# Varying an antibody against ThiS

Our target was sulfur carrier protein ThiS from Flavobacteriaceae: MIKIQVNDSFLEIRENTNIIQVLEQLKSPIDGVAIAINNTIIPRNLWDKMKFTNNDNVLIIQATQGG

Our starting antibody Fv, with heavy (HC) and light (LC) chains each numbered sequentially: VH: EVQLVESGGGLVQPGGSLRLSCAASGFIFNFYDMNWVRQAPGKGLEWVGEIKPKVDGSTTHYAESVKGRFTISRDDSKNSLYLQMNSLKTEDTAVYYCARAPKKNVAPDIRIRYEMPWGQGTTVTVSS VL: DIVMTQTPLSLSVTPGQPASISCKSSQSLLNSYGYTYLNWVLQKPGQSPQRLIYEVSYRSSGVPDRFSGSGSGTDFTLKISRVEAEDVGVYYCMQSLRLLTFGQGTKLEIK

Structure prediction before any mutation:
Amino acid sequence: MIKIQVNDSFLEIRENTNIIQVLEQLKSPIDGVAIAINNTIIPRNLWDKMKFTNNDNVLIIQATQGG
Amino acid sequence: EVQLVESGGGLVQPGGSLRLSCAASGFIFNFYDMNWVRQAPGKGLEWVGEIKPKVDGSTTHYAESVKGRFTISRDDSKNSLYLQMNSLKTEDTAVYYCARAPKKNVAPDIRIRYEMPWGQGTTVTVSS
Amino acid sequence: DIVMTQTPLSLSVTPGQPASISCKSSQSLLNSYGYTYLNWVLQKPGQSPQRLIYEVSYRSSGVPDRFSGSGSGTDFTLKISRVEAEDVGVYYCMQSLRLLTFGQGTKLEIK
């Protein structure tokens, strides 16, 4: 088990947990969000492949289009 | 900073209606179940109801004391929670709080910890 | 509904002394994955409620370590090792296994 921070939440997860699984548990939509890990934007095509490291700081960023 | 701000309280006669609002900021509102909790003067905390996020169908549940008279809704585009109160009774006199629901950990390999912020409350007085 | 029963309903404590509040639920708060959905909430005079403890014993951010929670199943305890003047208020246990329910509250005063 490793610990990560996702926005204002703290998660304990298995080392093989991917970004998609984290979003699902947080009830986050897959569309209309960007993901940063330690201030680096993670391309969507890596979300099912990339693994977390202990103490990663994860930001889920909602994109809003005004008009 | 996470904030919840209630508004819309006031004085209303028995049988009347009132709509409360809760404006959320500092977190991604549509991730969370939201609750209304009330406190009658000199009394303890009483849960009023909940609404789940859109991904869970925005399903609502109510305390028996308010079922059929109160309706909870949310507008995720405005980060806002609402409580429509109809057929008000003197027993509904209270301070009404909105609160972010605690997350239930239902998966053995993912545990979620986050804060449970409360608003400052809005006062509803139901009196002749 | 899960009924939450607190004892005592009132405490008067000399500063620096310990305090203990008991909470009993009408059914187990443990789920099949081993999580126990018991919380402690404090409402200071003139303020809105704030959660102190979740999952029986985990302190919310900024809560001093003189607050500790314990218990299992249906029986839970909140302890304050050394009561300070800022600790006055009403303490509620709250279950979050199902639709939220609160205990009656315990008023803590300094004598």

The structures and binding effects here were all model predictions, so experiments might show something different.

## Trial 1: HC R100K

With HC R100K, the modelled complex seemed more loosely bound. The arginine had formed a salt bridge with target D8. Lysine kept the positive charge, but the variant could not be placed reliably, suggesting that charge alone was not enough.

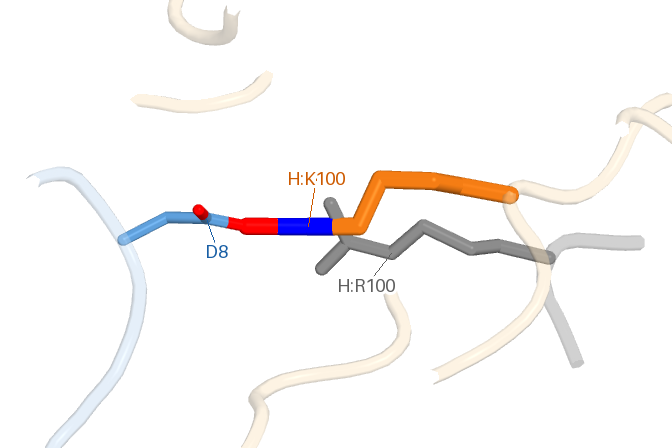
HC R100K beside target D8, with the old side chain gray, the new one orange and target residues blue. In every panel, a dashed line is a polar contact in that particular model; a bond that most other predictions lack is treated as absent in the text.

## Trial 2: HC I110S

Variant HC I110S showed a predicted loss in affinity. Isoleucine had rested against target L11, I13 and Q25, while the serine variant had no dependable binding pose. A small polar group probably could not cover that largely nonpolar patch.

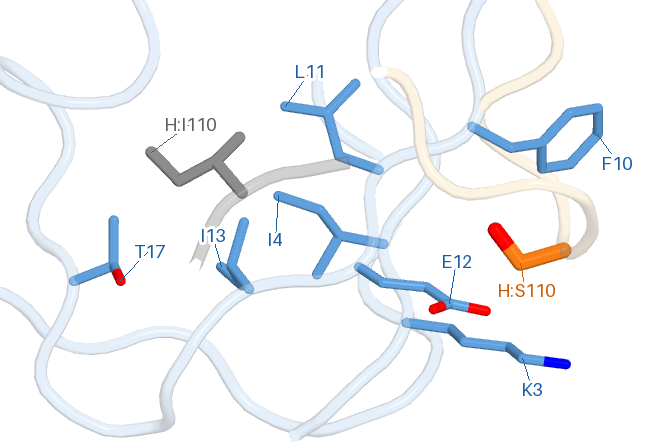
HC I110S overlaid on the earlier pose, near target L11, I13 and T17.

## Trial 3: HC I110L

And leucine at that position? When HC I110L was introduced, the computed verdict for binding was impairment. No clear arrangement replaced isoleucine's packing on target L11, I13 and Q25. Since these side chains are similarly sized and hydrophobic, we might infer that branching mattered.

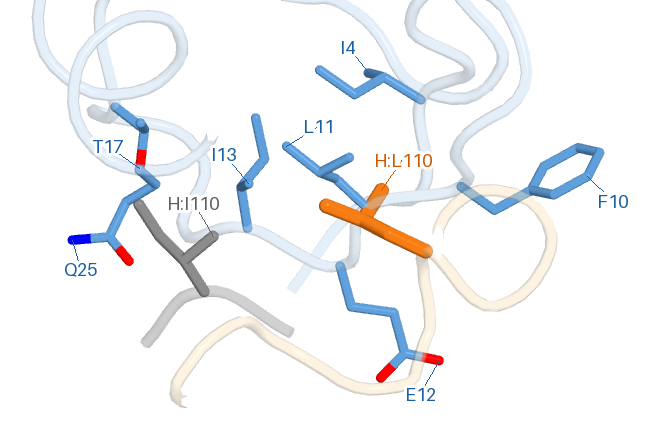
HC I110L overlaid on the earlier pose, near target L11, I13 and Q25.

## Trial 4: HC D33F

The HC D33F variant's predicted affinity decreased. This aspartate in CDR-H1 had made a salt bridge with target K27. Phenylalanine left the binding geometry uncertain, plausibly because a bulky, neutral ring could not replace that charge pair.

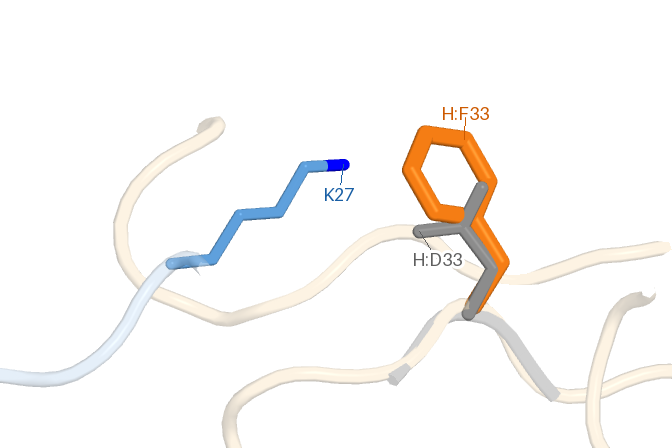
HC D33F overlaid on the earlier pose, beside target K27.

## Trial 5: HC R111N

With HC R111N in place, the target was expected to be held more weakly. The arginine's backbone had hydrogen-bonded to that of target E12. Asparagine has the same backbone groups, so this contact did not explain why the variant lacked a reliable pose.

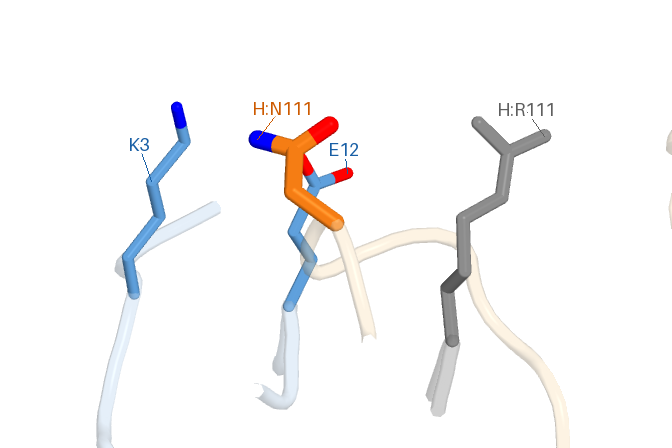
HC R111N overlaid on the earlier pose, near target K3 and E12.

## Trial 6: HC A107S

Under HC A107S, predicted affinity went up, and this variant replaced the start as the current lead. Alanine and serine alike only grazed target Q25. Further along CDR-H3, however, HC I110 gained packing against target T17 and Q21, so serine may have helped by adjusting the loop.

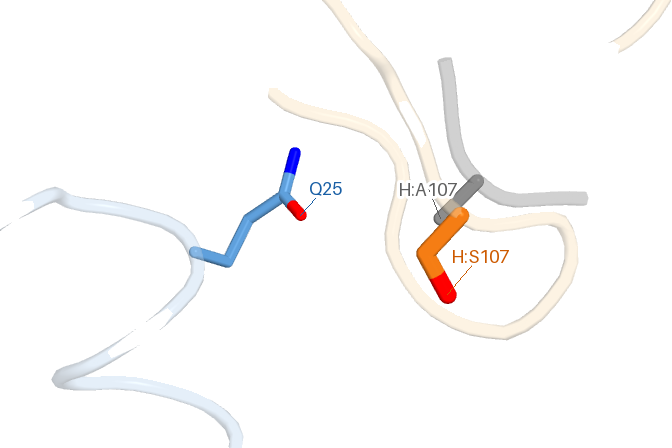
HC A107S beside target Q25.

## Trial 7: HC D56R

With HC D56R, the modelled complex seemed more loosely bound than the current lead. This CDR-H2 position still leaned against target K27, but the salt bridge disappeared, as did packing between HC V2 and target D8. Reversing the charge beside a lysine was the likely problem.

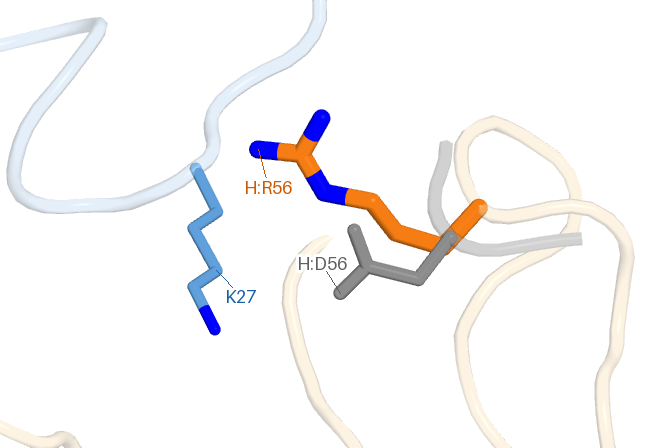
HC D56R beside target K27.

## Trial 8: HC R100K

Variant HC R100K, now in a background carrying HC S107, showed a computed loss in affinity. This time lysine retained the salt bridge to target D8, so the contacts left the loss unexplained. Perhaps arginine's broader guanidinium group engaged the carboxylate better.

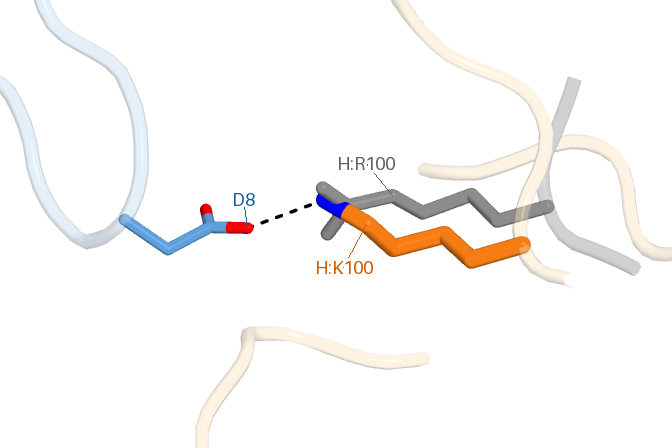
HC R100K beside target D8.

## Trial 9: HC I110V

When HC I110V was introduced, the predicted verdict was impaired binding. In the current lead, isoleucine touched target L11, I13, T17, Q21, V22 and Q25. Valine reached only L11, I13 and Q25. It preserved the branching, but was apparently too short to fill the site.

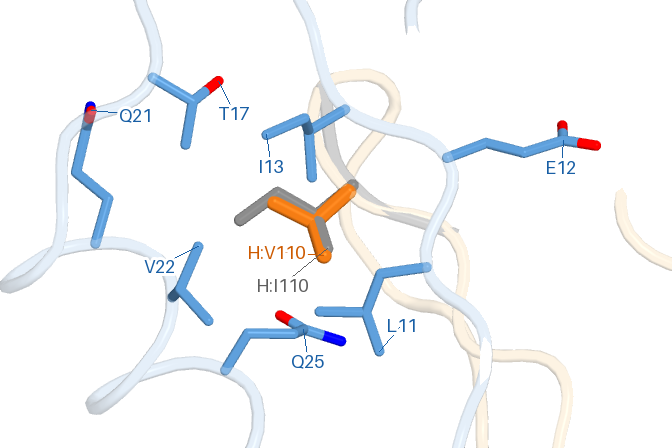
HC I110V among target L11, I13, T17, Q21, V22 and Q25.

## Trial 10: HC I112S

The HC I112S variant's computed affinity decreased sharply. This CDR-H3 isoleucine had nestled against target L11, Q25 and L26, and with serine no convincing pose emerged. The substitution probably removed a hydrophobic anchor.

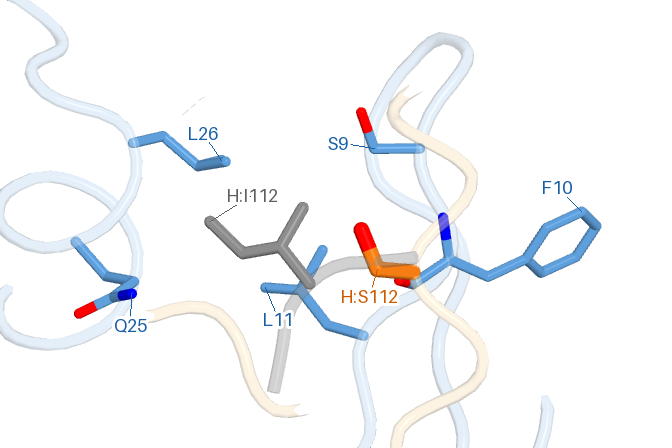
HC I112S overlaid on the earlier pose, near target L11, Q25 and L26.

## Trial 11: HC I28L+Y114T

With HC I28L+Y114T, the target was expected to be held far more tightly, and both substitutions entered the current lead. In CDR-H1, leucine kept isoleucine's packing on target I60 and Q62. In CDR-H3, threonine lay against target S9, as tyrosine had. Elsewhere, HC V2 lost contact with target D8. None of this explained so large a gain, and we could not credit either substitution separately.

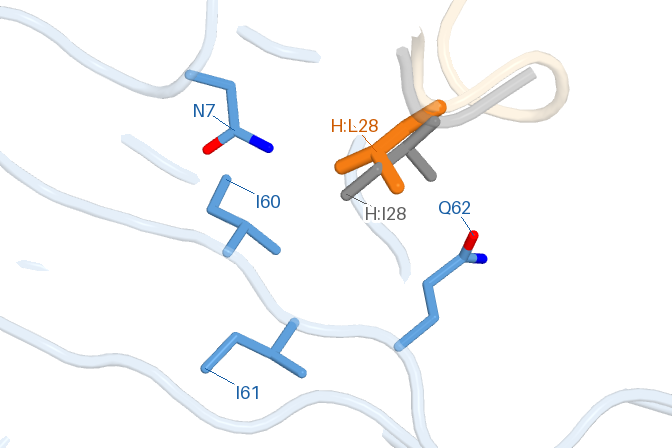
HC I28L near target N7, I60 and Q62.

## Trial 12: HC R111S

Under HC R111S, predicted affinity went down steeply. Arginine had both packed against target E12 and shared a backbone hydrogen bond with it. Serine made no lasting target contact, and the pose shifted. Together with the asparagine result, this suggested that the long arginine side chain supported the backbone pairing.

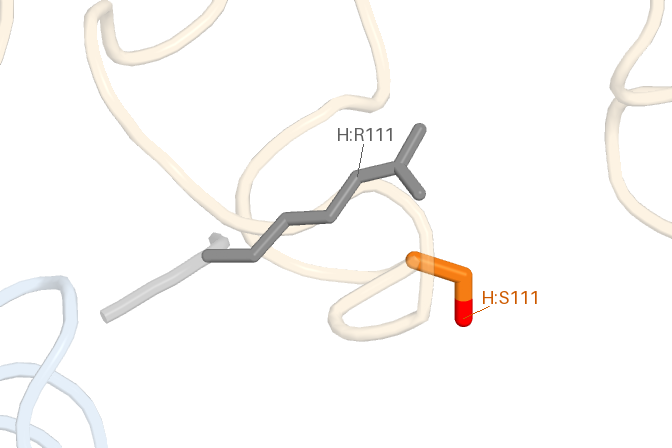
HC R111S, with the old binder overlaid on the new pose.

## Trial 13: HC K103R

With HC K103R, the modelled complex seemed more tightly bound, and the substitution joined the current lead. At this CDR-H3 position, both residues lay against target L26 and hydrogen-bonded to its backbone. Meanwhile, HC T114 traded packing on target S9 for a hydrogen bond, so the benefit may have been partly indirect.

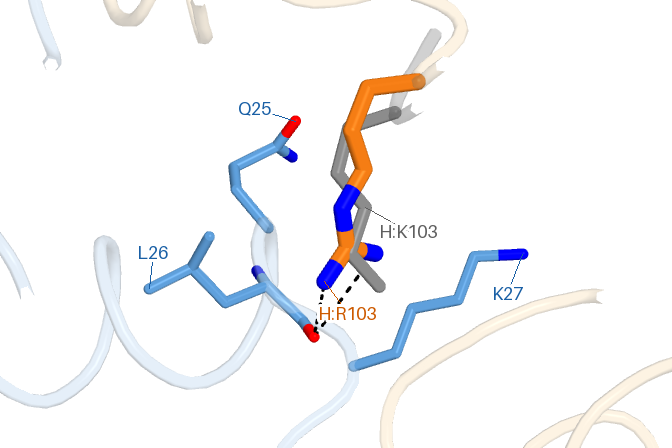
HC K103R near target Q25, L26 and K27.

## Trial 14: HC D56E

Variant HC D56E showed essentially no change in predicted affinity, so the current lead kept aspartate. Glutamate preserved the packing and salt bridge with target K27, suggesting that either acid could serve. HC R103 came near the like charge of target K27, and HC F31 lost contact with target L26, without evident net cost.

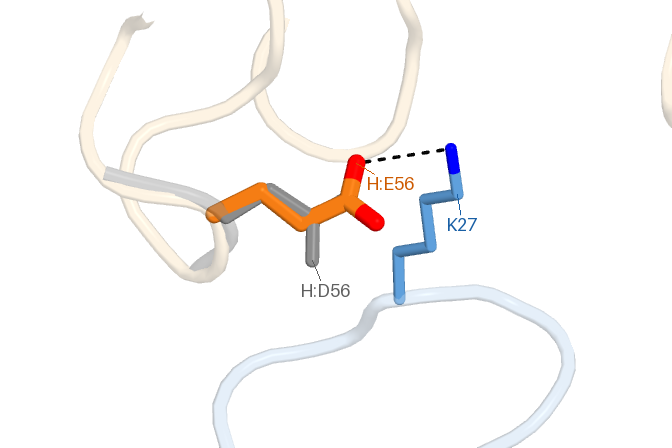
HC D56E beside target K27.

## Trial 15: HC V106P+I112L

When HC V106P+I112L was introduced, the computed verdict for binding was severe impairment. The valine had only brushed target Q25, while the isoleucine had packed against target L11, Q25 and L26. The variant could not be positioned with confidence. Proline might have distorted CDR-H3, or leucine might have fitted poorly, but we could not separate the two.

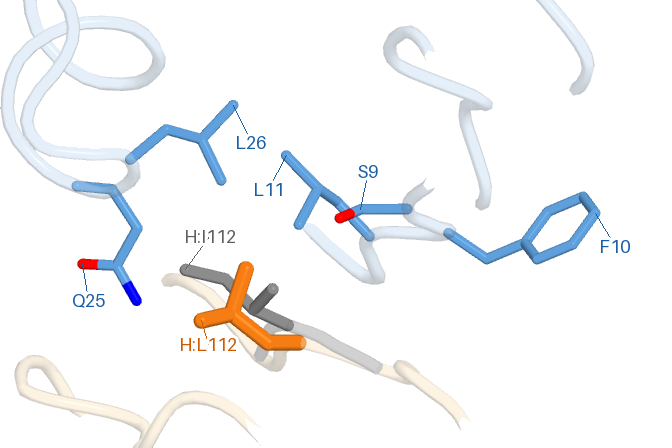
HC I112L near target L11, Q25 and L26.

## Trial 16: HC L28H+P53Q

The HC L28H+P53Q variant's predicted affinity decreased greatly. Histidine exchanged leucine's packing on target I60 and Q62 for packing on N7 and hydrogen bonds to N7 and the I60 backbone. In CDR-H2, where proline had hardly reached target K27, glutamine pressed against it and hydrogen-bonded to its backbone. HC Y32 gained a hydrogen bond to target D8, while HC F31 lost contact with target L26. The new hydrogen bonds apparently could not offset some other cost, perhaps the loss of proline's rigidity.

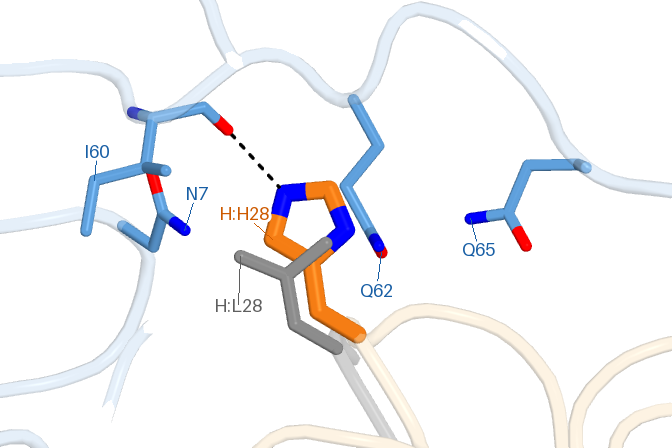
HC L28H near target N7, I60, Q62 and Q65.

## Trial 17: HC D56I

With HC D56I in place, the target was expected to be held far more weakly. Aspartate's packing and salt bridge with target K27 gave way to an uncertain pose. That fitted a preference for an acid, although charge alone did not explain why the drop was larger than the earlier one with arginine.

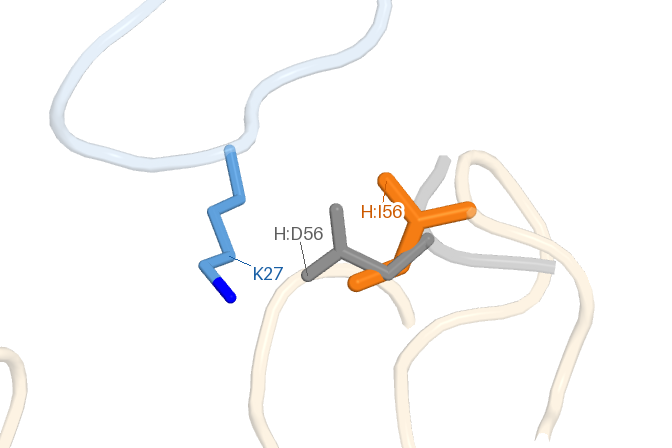
HC D56I overlaid on the earlier pose, beside target K27.

## Trial 18: HC L28H

Under HC L28H alone, predicted affinity held roughly steady, and the current lead kept leucine. Histidine retained packing on target Q62, gave it up on I60, and hydrogen-bonded to N7, Q62 and the I60 backbone. HC F31 again lost contact with target L26. Polar contacts seemingly made up for lost packing, which pointed to HC P53Q, alone or combined with histidine, as the trouble in trial 16.

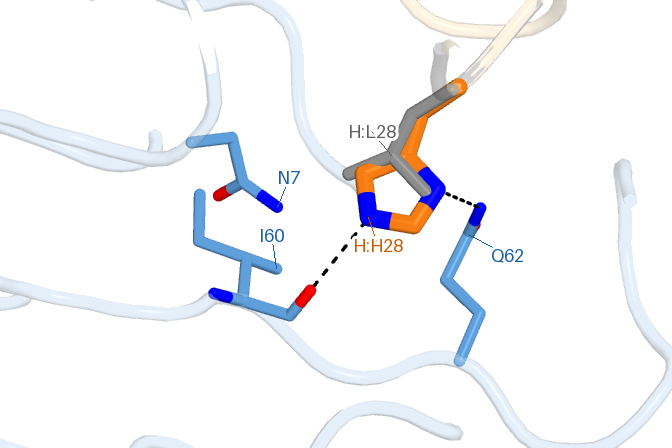
HC L28H near target N7, I60 and Q62.

## What the predictions favored

Our best design carried HC I28L+K103R+A107S+Y114T. Its interface was modelled with confidence, and it was predicted to bind far better than the start.

Here is its sequence: VH: EVQLVESGGGLVQPGGSLRLSCAASGFLFNFYDMNWVRQAPGKGLEWVGEIKPKVDGSTTHYAESVKGRFTISRDDSKNSLYLQMNSLKTEDTAVYYCARAPRKNVSPDIRIRTEMPWGQGTTVTVSS VL: DIVMTQTPLSLSVTPGQPASISCKSSQSLLNSYGYTYLNWVLQKPGQSPQRLIYEVSYRSSGVPDRFSGSGSGTDFTLKISRVEAEDVGVYYCMQSLRLLTFGQGTKLEIK

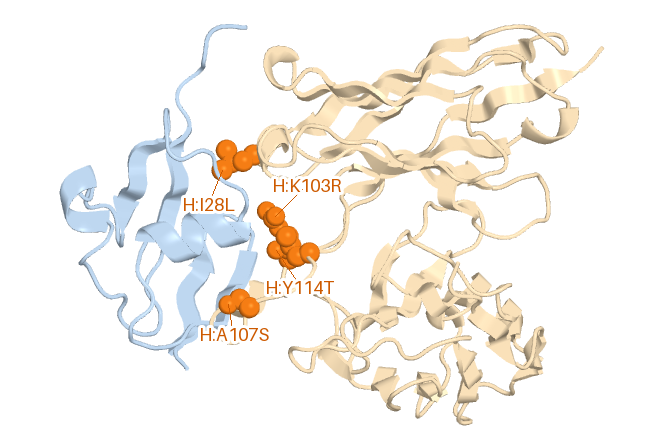
The final complex, with the target pale blue, the binder pale orange and side chains that differ from the start as orange spheres.

So what did ThiS want from a binder? The predictions favored an HC interface built around CDR-H3, with the backbones of HC D109, R111 and R113 paired to those of target R14, E12 and F10. Between them, they favored isoleucines at HC 110 and 112, covering the patch around target L11 and Q25. Arginine was preferred at HC 111, at HC 100 facing target D8, and at HC 103 beside target L26. Serine was preferred to alanine at HC 107.

Around target K27, the predictions favored acids: aspartate at HC 33, and aspartate or glutamate at HC 56. Near target I60 and Q62, HC 28 accepted leucine or histidine about equally, although the gain over isoleucine was seen only with leucine and HC T114 introduced together.

The predictions argued against shrinking or reshaping HC I110, putting serine at HC 112, shortening HC R100 or R111, and removing the acids beside target K27. They also disfavored the pairs HC V106P+I112L and HC L28H+P53Q, the latter despite its added hydrogen bonds.